Researcher: The target is an Hpt domain-containing protein from Alphaproteobacteria, with the sequence: MTNADEELQAKIKALQNTYKANLATRLDEIDAALENLRAAGGINGEKLNTLLALAHKLTGSAGTFGLAAISDIAGDLEALCSSHIDGGTDASEELERMTTLAADLRKAAETG

The starting nanobody, numbered sequentially along its chain, is: EVQLVESGGGLVQAGGSLRLSCVASGITVSKSILAWYRQPPGNERDWVATIARRVTKYADSVKGRFTVSRDNAKNTLYLQMNSLEPEDTATYYCWDRDNKIWGQGTLVTVSS

Here is the predicted structure of the unmutated complex.
């Protein structure tokens, strides 16, 4: 057991804490993008792409910082968004599921 | 250096079944957002299915006939195609969304 191991763990924890402190802002961005998509009835491709980009970024960064629950939920949101973009379909049928995933992100961020 | 290699294509009679494989390297299939696309002769690539951790989505044209699955031990994505129709004739590609990498494709020909 070495001093370097303790310093590494402290640095990892500090990076995670900084990421968590900014996480509320990232989730606010996702909620706003989802509200914009909902206001368009789930039919707007630009608004759907905005939500996709935010979900994609959160999937990657949360995974990097060891927040697996957040990365998993964001990845599911990303997959829903991308399937509608790739399929050329609107997201109107999935708005409730997307809303649930966004709420799950908040819950995971509060407990984790 | 992400690599995706499709296989399992061939000639099959209408009503038949075929299973395609996509072997991945440089990514972990169980943690990735992956998709199947197909390109009919003379046409653009069409989305077929997307799989993520807890999300699986299918294009309406294949729903109920095609199933996407994973074998984590082999780091492989599968597309099981049942009740094949001549309209399913295409080159089938797997796609890694995060890295934006396509496989080389495998040709499926469905004859009447």
């Amino acid at each position: 057991m070495t001093n370097a191991d303790e310093e590494l763990q402290a640095k990892i924890k500090a990076l995670q804490n900084t990421y968590k402190a900014n996480l509320a802002t990232r989730l606010d961005e996702i909620d706003a993008a989802l509200e914009n998509l909902r206001a368009a009835g789930g039919i707007n491709g630009e608004k759907l792409n905005t939500l996709l980009a935010l979900a994609h970024k959160l999937t990657g960064s949360a995974g990097t910082f060891g927040l697996a629950a957040i990365s998993d939920i964001a990845g599911d949101l990303e997959a829903l968004c991308s399937s509608h973009i790739d399929g050329g379909t609107d997201a109107s049928e999935e708005l409730e599921r997307m809303t649930t995933l966004a709420a799950d992100l908040r819950k995971a961020a509060e407990t984790g | 250096e992400v690599q995706l290699v499709e296989s399992g294509g061939g000639l099959v009679q209408a009503g038949g079944s075929l299973r395609l494989s996509c072997v991945a390297s440089g990514i972990t299939v169980s943690k990735s957002i992956l998709a199947w696309y197909r390109q009919p002769p003379g046409n653009e690539r069409d989305w077929v299915a997307t799989i993520a951790r807890r999300v699986t989505k299918y294009a309406d044209s294949v729903k109920g006939r095609f199933t996407v699955s994973r074998d984590n031990a082999k780091n492989t994505l599968y597309l099981q195609m049942n009740s094949l129709e001549p309209e399913d004739t295409a080159t089938y590609y797997c796609w890694d969304r995060d890295n934006k990498i396509w496989g080389q494709g495998t040709l499926v020909t469905v004859s009447s």

Modeller: All structures and binding outcomes here are computed predictions, and none is an experimental measurement.

Researcher: What happens with the first candidate, W95N in the binder's CDR3?

Modeller: Computed binding goes up sharply, making this the best design so far. Neither tryptophan nor asparagine makes a lasting contact with the target here. Binder K57 does gain contact with target H84, but that hardly explains the gain, so the effect may be indirect.

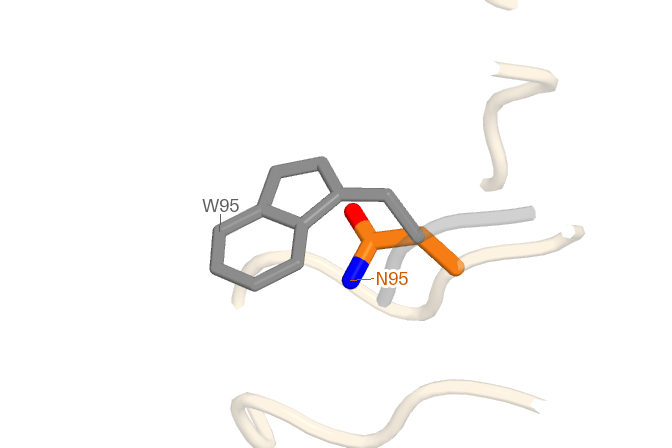
W95N, with no target residue near enough to draw; close-ups show old side chains in gray, new ones in orange and target residues in blue. Here and below, any dashes link polar atoms that lie close in one sampled model; a bond that most other predictions lack is treated as absent in the text.

Researcher: With N95 in place, what about T50W in CDR2?

Modeller: The modelled interface deteriorates badly. Threonine rests against target A79, whereas tryptophan leaves the binder without a reliable placement. The large ring probably cannot fit so close to the target helix.

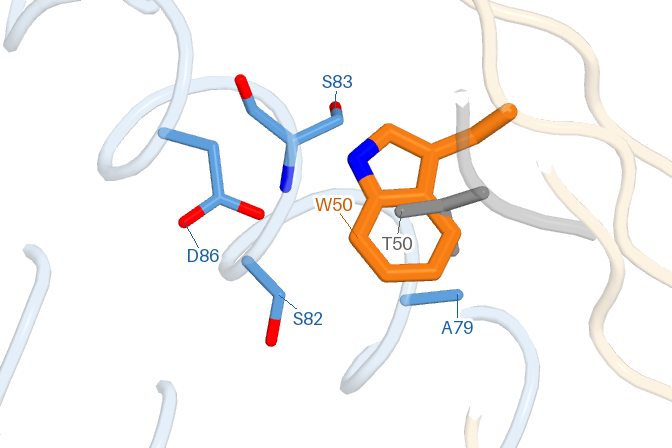
T50W with target A79, S82, S83 and D86.

Researcher: How does I33Q in CDR1 fare together with V55L in CDR2?

Modeller: Computed binding goes down, so neither is kept. I33 lies across target G75, E78 and A79; of these, glutamine keeps only A79, while adding a hydrogen bond to S82. Leucine retains valine's contacts with target D76, A79 and L80 and adds a backbone hydrogen bond to D76. However, binder R54 loses its backbone bond to the target's R97, and binder K57 ends up near that same positive residue. This candidate cannot separate the two mutations' effects.

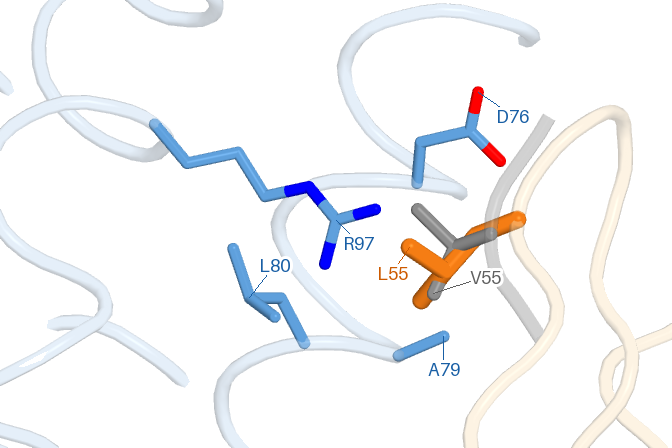
V55L with target D76, A79, L80 and R97.

Researcher: And D98N, in CDR3?

Modeller: Computed binding goes down steeply. Aspartate touches and hydrogen-bonds to target H56, though it sits near the similarly negative E78. Asparagine would remove that repulsion, yet no dependable complex emerges. It may be a poorer partner for H56.

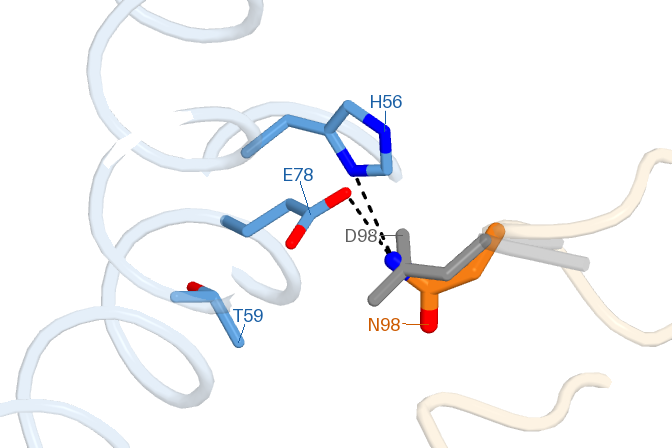
D98N with target H56, T59 and E78.

Researcher: What does K57D do in CDR2?

Modeller: It makes the modelled interface deteriorate severely. Lysine lies along target L80, S83 and H84 and forms a salt bridge with E94. With aspartate, the binder's position becomes uncertain. A short, negative side chain would give up that reach and could repel E94.

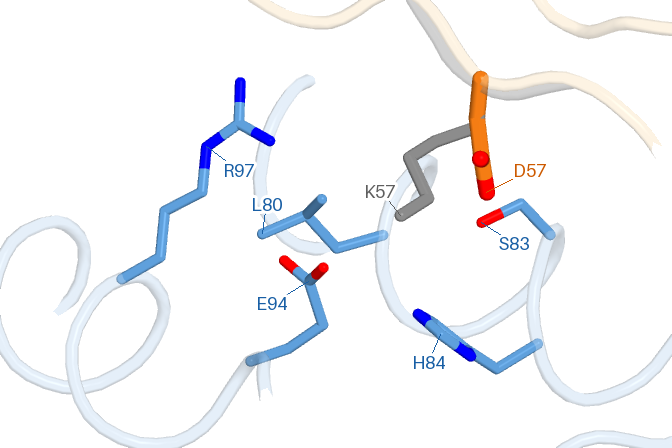
K57D laid onto the earlier design's pose, with target L80, S83, H84, E94 and R97.

Researcher: How about K57Q at the same position?

Modeller: Here too computed binding goes down a long way, with no trustworthy pose. Glutamine is neutral and longer than aspartate, but cannot form the salt bridge to target E94. That suggests avoiding repulsion is insufficient, and the positive charge itself matters.

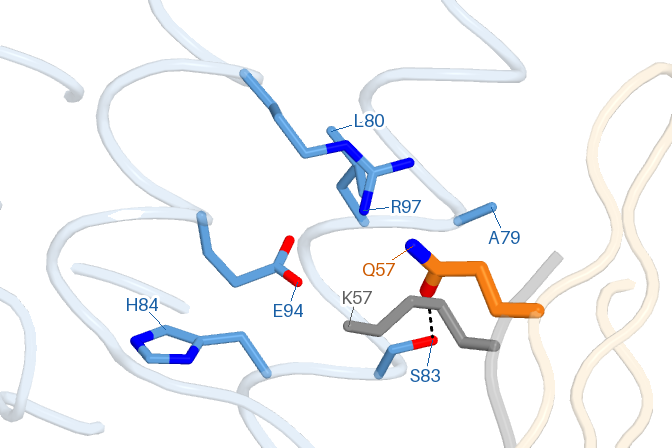
K57Q with target A79, L80, S83, H84, E94 and R97.

Researcher: What comes of I33N in CDR1?

Modeller: The modelled interface deteriorates greatly. Asparagine gives up isoleucine's contacts with target G75, E78 and A79, and merely grazes S82. Binder W47 also loses contact with target S83, while binder R53 and R54 lose backbone bonds. Glycine and alanine leave an exposed patch of helix that a branched nonpolar side chain probably covers better.

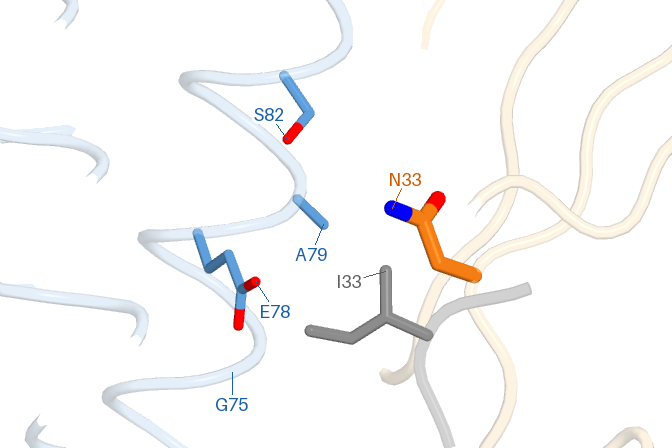
I33N with target G75, E78, A79 and S82.

Researcher: What if the CDR3 mutations R97L and D98E come together?

Modeller: Computed binding goes down heavily, and no convincing pose remains. The binder's R97 touches target S82 and forms a salt bridge with D86, which leucine cannot make. Glutamate keeps the charge of D98 but is longer, which could disturb the bond to target H56. Either mutation, or both, could be responsible.

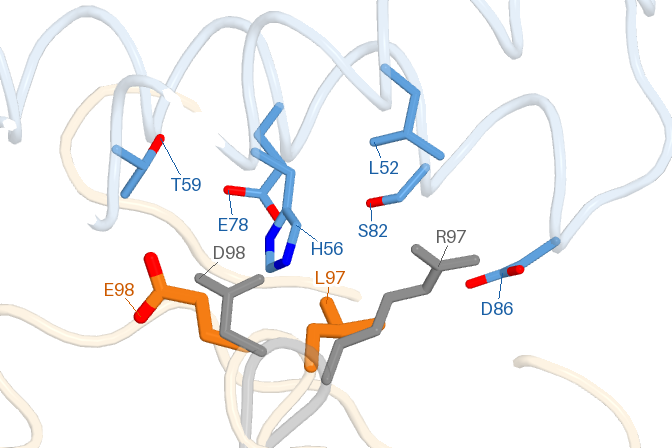
R97L and D98E laid onto the earlier design's pose, with target L52, H56, T59, E78, S82 and D86.

Researcher: And A52S in CDR2 combined with D98H in CDR3?

Modeller: The modelled interface improves, and both mutations enter the best design so far. Alanine only brushes target G75, D76 and A79, whereas serine's hydroxyl hydrogen-bonds to D76. Histidine keeps the bond to target H56, fits against H56, T59 and E78, and replaces the repulsion from E78 with a hydrogen bond. Both look helpful, but neither can be credited alone.

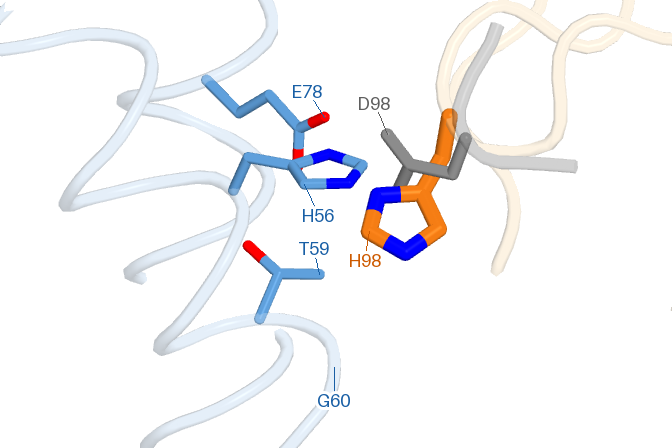
D98H with target H56, T59, G60 and E78.

Researcher: From that design, where does H98Y lead?

Modeller: To a large deterioration of the modelled interface. Tyrosine touches target H56 and G60, but loses the hydrogen bonds to H56 and E78 and the contact with T59. A ring alone seems insufficient; histidine's compact shape and polar nitrogens probably suit this spot better.

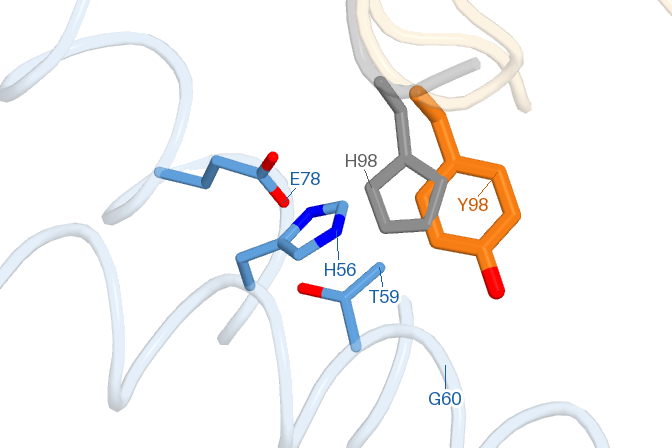
H98Y with target H56, T59, G60 and E78.

Researcher: What does V55L do by itself?

Modeller: Computed binding goes down. Leucine still meets target A79 and L80 but leaves D76. Binder R53 and R54 lose backbone bonds to target D76 and R97, respectively, and binder K57 again approaches the target's R97. The extra bulk seems to nudge CDR2 out of position, so valine stays.

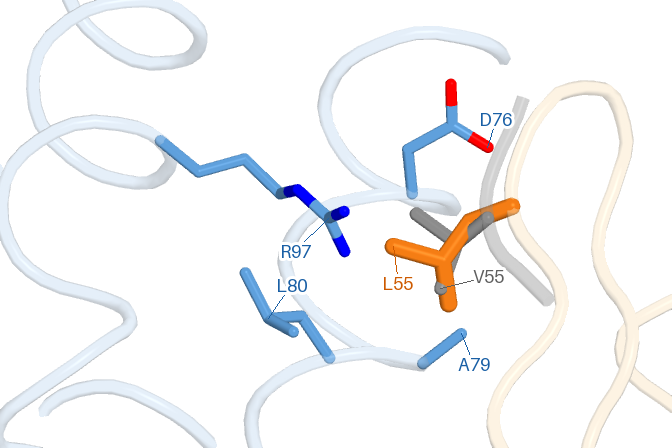
V55L with target D76, A79, L80 and R97.

Researcher: How does R54K in CDR2 compare?

Modeller: Computed binding stays about level, and R54 is retained. Lysine preserves the backbone bonds to target D76 and R97 but loses arginine's salt bridges to D76 and D104. Meanwhile, binder R53 switches its salt bridge from target D72 to D76, and binder K31 picks up D72. Nearby positive residues appear to compensate along this acidic stretch.

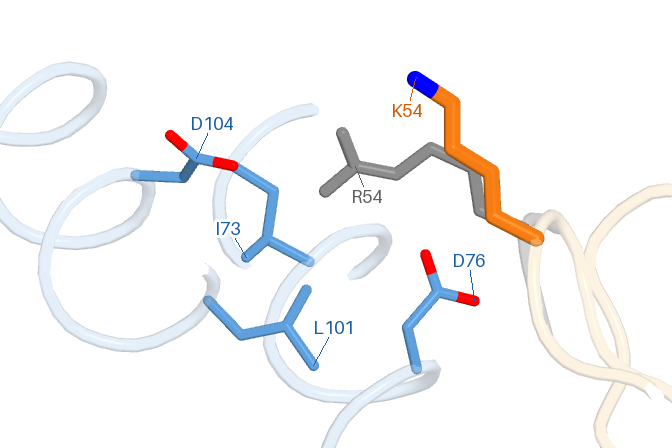
R54K with target I73, D76, L101 and D104.

Researcher: What is the result of T50I in CDR2?

Modeller: Computed binding goes up, and I50 joins the best design so far. Isoleucine keeps threonine's contact with target A79 and also reaches S83. It branches like threonine but is slightly larger and nonpolar, so it plausibly fills the space more snugly.

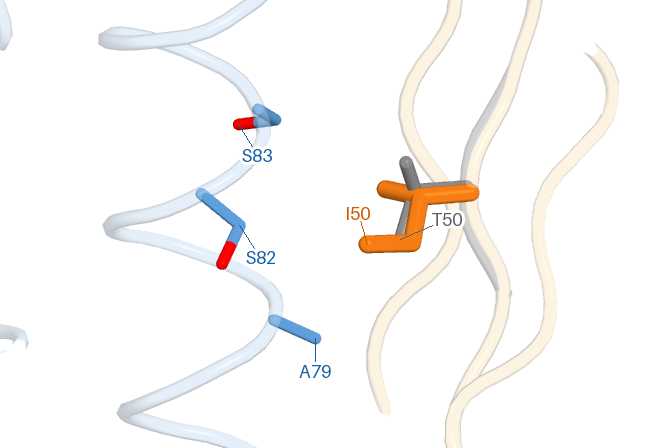
T50I with target A79, S82 and S83.

Researcher: Then what about I50W?

Modeller: The modelled interface deteriorates drastically. Isoleucine's fit against target A79 and S83 gives way to an uncertain pose. As with T50W, the space probably cannot hold such a bulky ring.

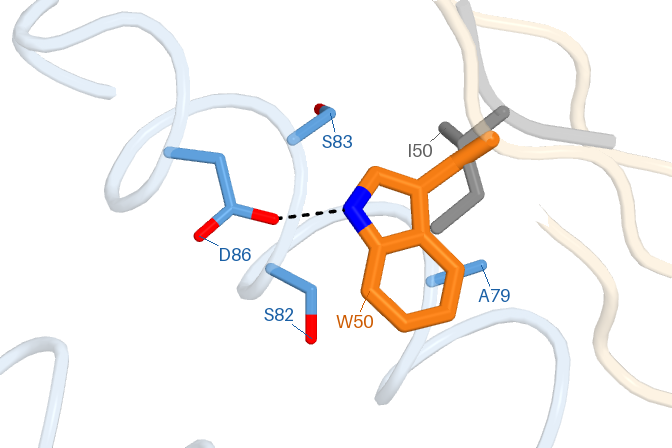
I50W with target A79, S82, S83 and D86.

Researcher: How does V55N turn out?

Modeller: Computed binding goes down markedly. Valine nestles against target D76, A79 and L80, while the asparagine candidate finds no reliable position. A polar amide likely suits A79 and L80 poorly. Taken with leucine's result, this suggests that both size and nonpolar character matter.

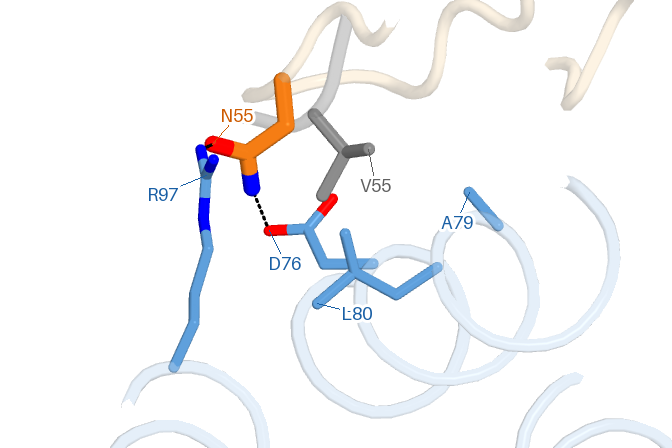
V55N with target D76, A79, L80 and R97.

Researcher: And K57F?

Modeller: A major deterioration of the modelled interface follows, leaving the pose unresolved. Phenylalanine might cover target L80 and S83 as lysine does, but it cannot pair with E94. Every replacement tried here removes the positive charge, which is the likeliest shared cause.

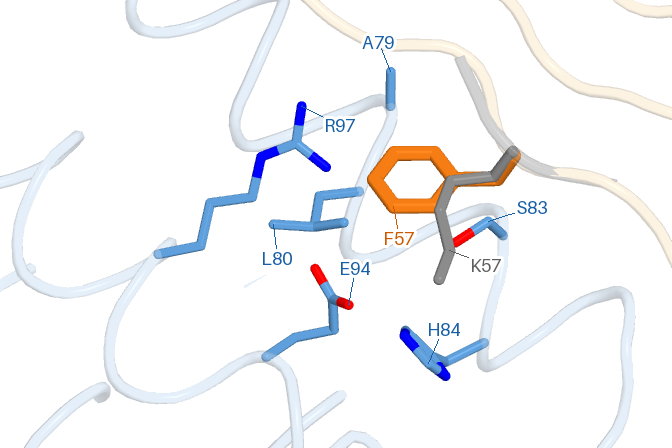
K57F laid onto the earlier design's pose, with target A79, L80, S83, H84, E94 and R97.

Researcher: What does I33N do now that S52, H98 and I50 are present?

Modeller: Computed binding again goes down sharply. Asparagine touches target G75 and hydrogen-bonds to its backbone, but loses isoleucine's contacts with E78 and A79. The new bond apparently cannot make up for that lost coverage.

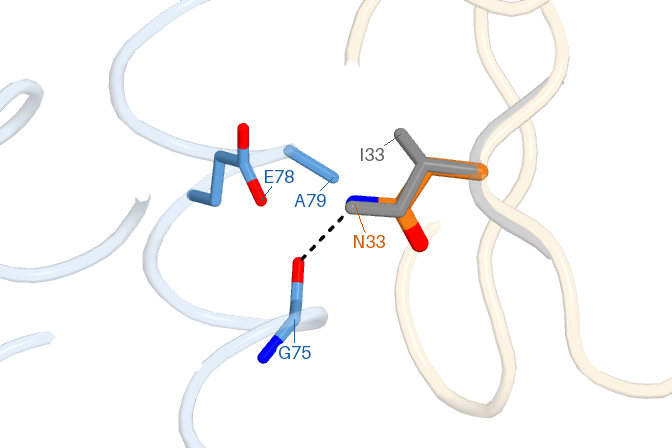
I33N with target G75, E78 and A79.

Researcher: Which design comes out best overall?

Modeller: The one carrying T50I, A52S, W95N and D98H. Its computed binding is far above the starting design's, and its interface is predicted with confidence. Its sequence is: EVQLVESGGGLVQAGGSLRLSCVASGITVSKSILAWYRQPPGNERDWVAIISRRVTKYADSVKGRFTVSRDNAKNTLYLQMNSLEPEDTATYYCNDRHNKIWGQGTLVTVSS

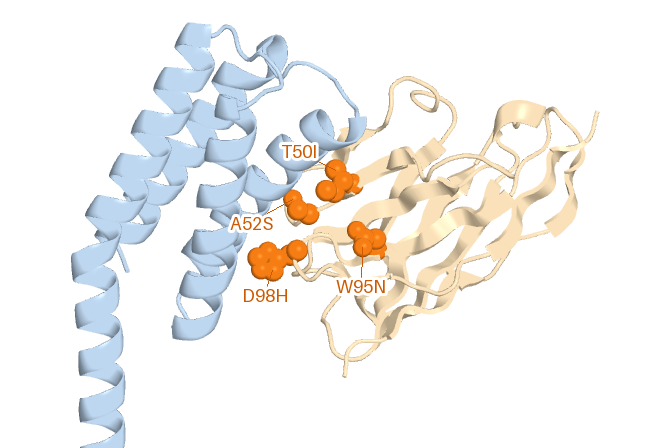
The whole final complex, with the target pale blue, the binder pale orange and the side chains that differ from the start as orange spheres.

Researcher: So what does this target want from a binder?

Modeller: The predictions favor modest nonpolar side chains over the helical face around target G75, A79, L80 and S83: isoleucine at binder positions 33 and 50, and valine at 55.

Around that core, they favor partners for the target's acidic residues. Binder K57 pairs with E94, and every substitute tried fares much worse. Binder R53 pairs with D72, R54 with D76 and D104, and the binder's R97 with D86. Of these arginines, only R54 is changed alone, and it tolerates lysine.

Compact polar side chains complete the fit, with binder S52 bonding to target D76 and binder H98 to H56 and E78, though their benefit is seen only jointly. Asparagine is favored over tryptophan at binder position 95, for unclear reasons. In the binder's framework, Y37 bonds to target D86 and W47 covers S83, D86 and G87, but neither is varied.

On the binder, the predictions argue against tryptophan at 50, asparagine at 33, leucine or asparagine at 55, asparagine or tyrosine at 98, and losing the positive charge at 57.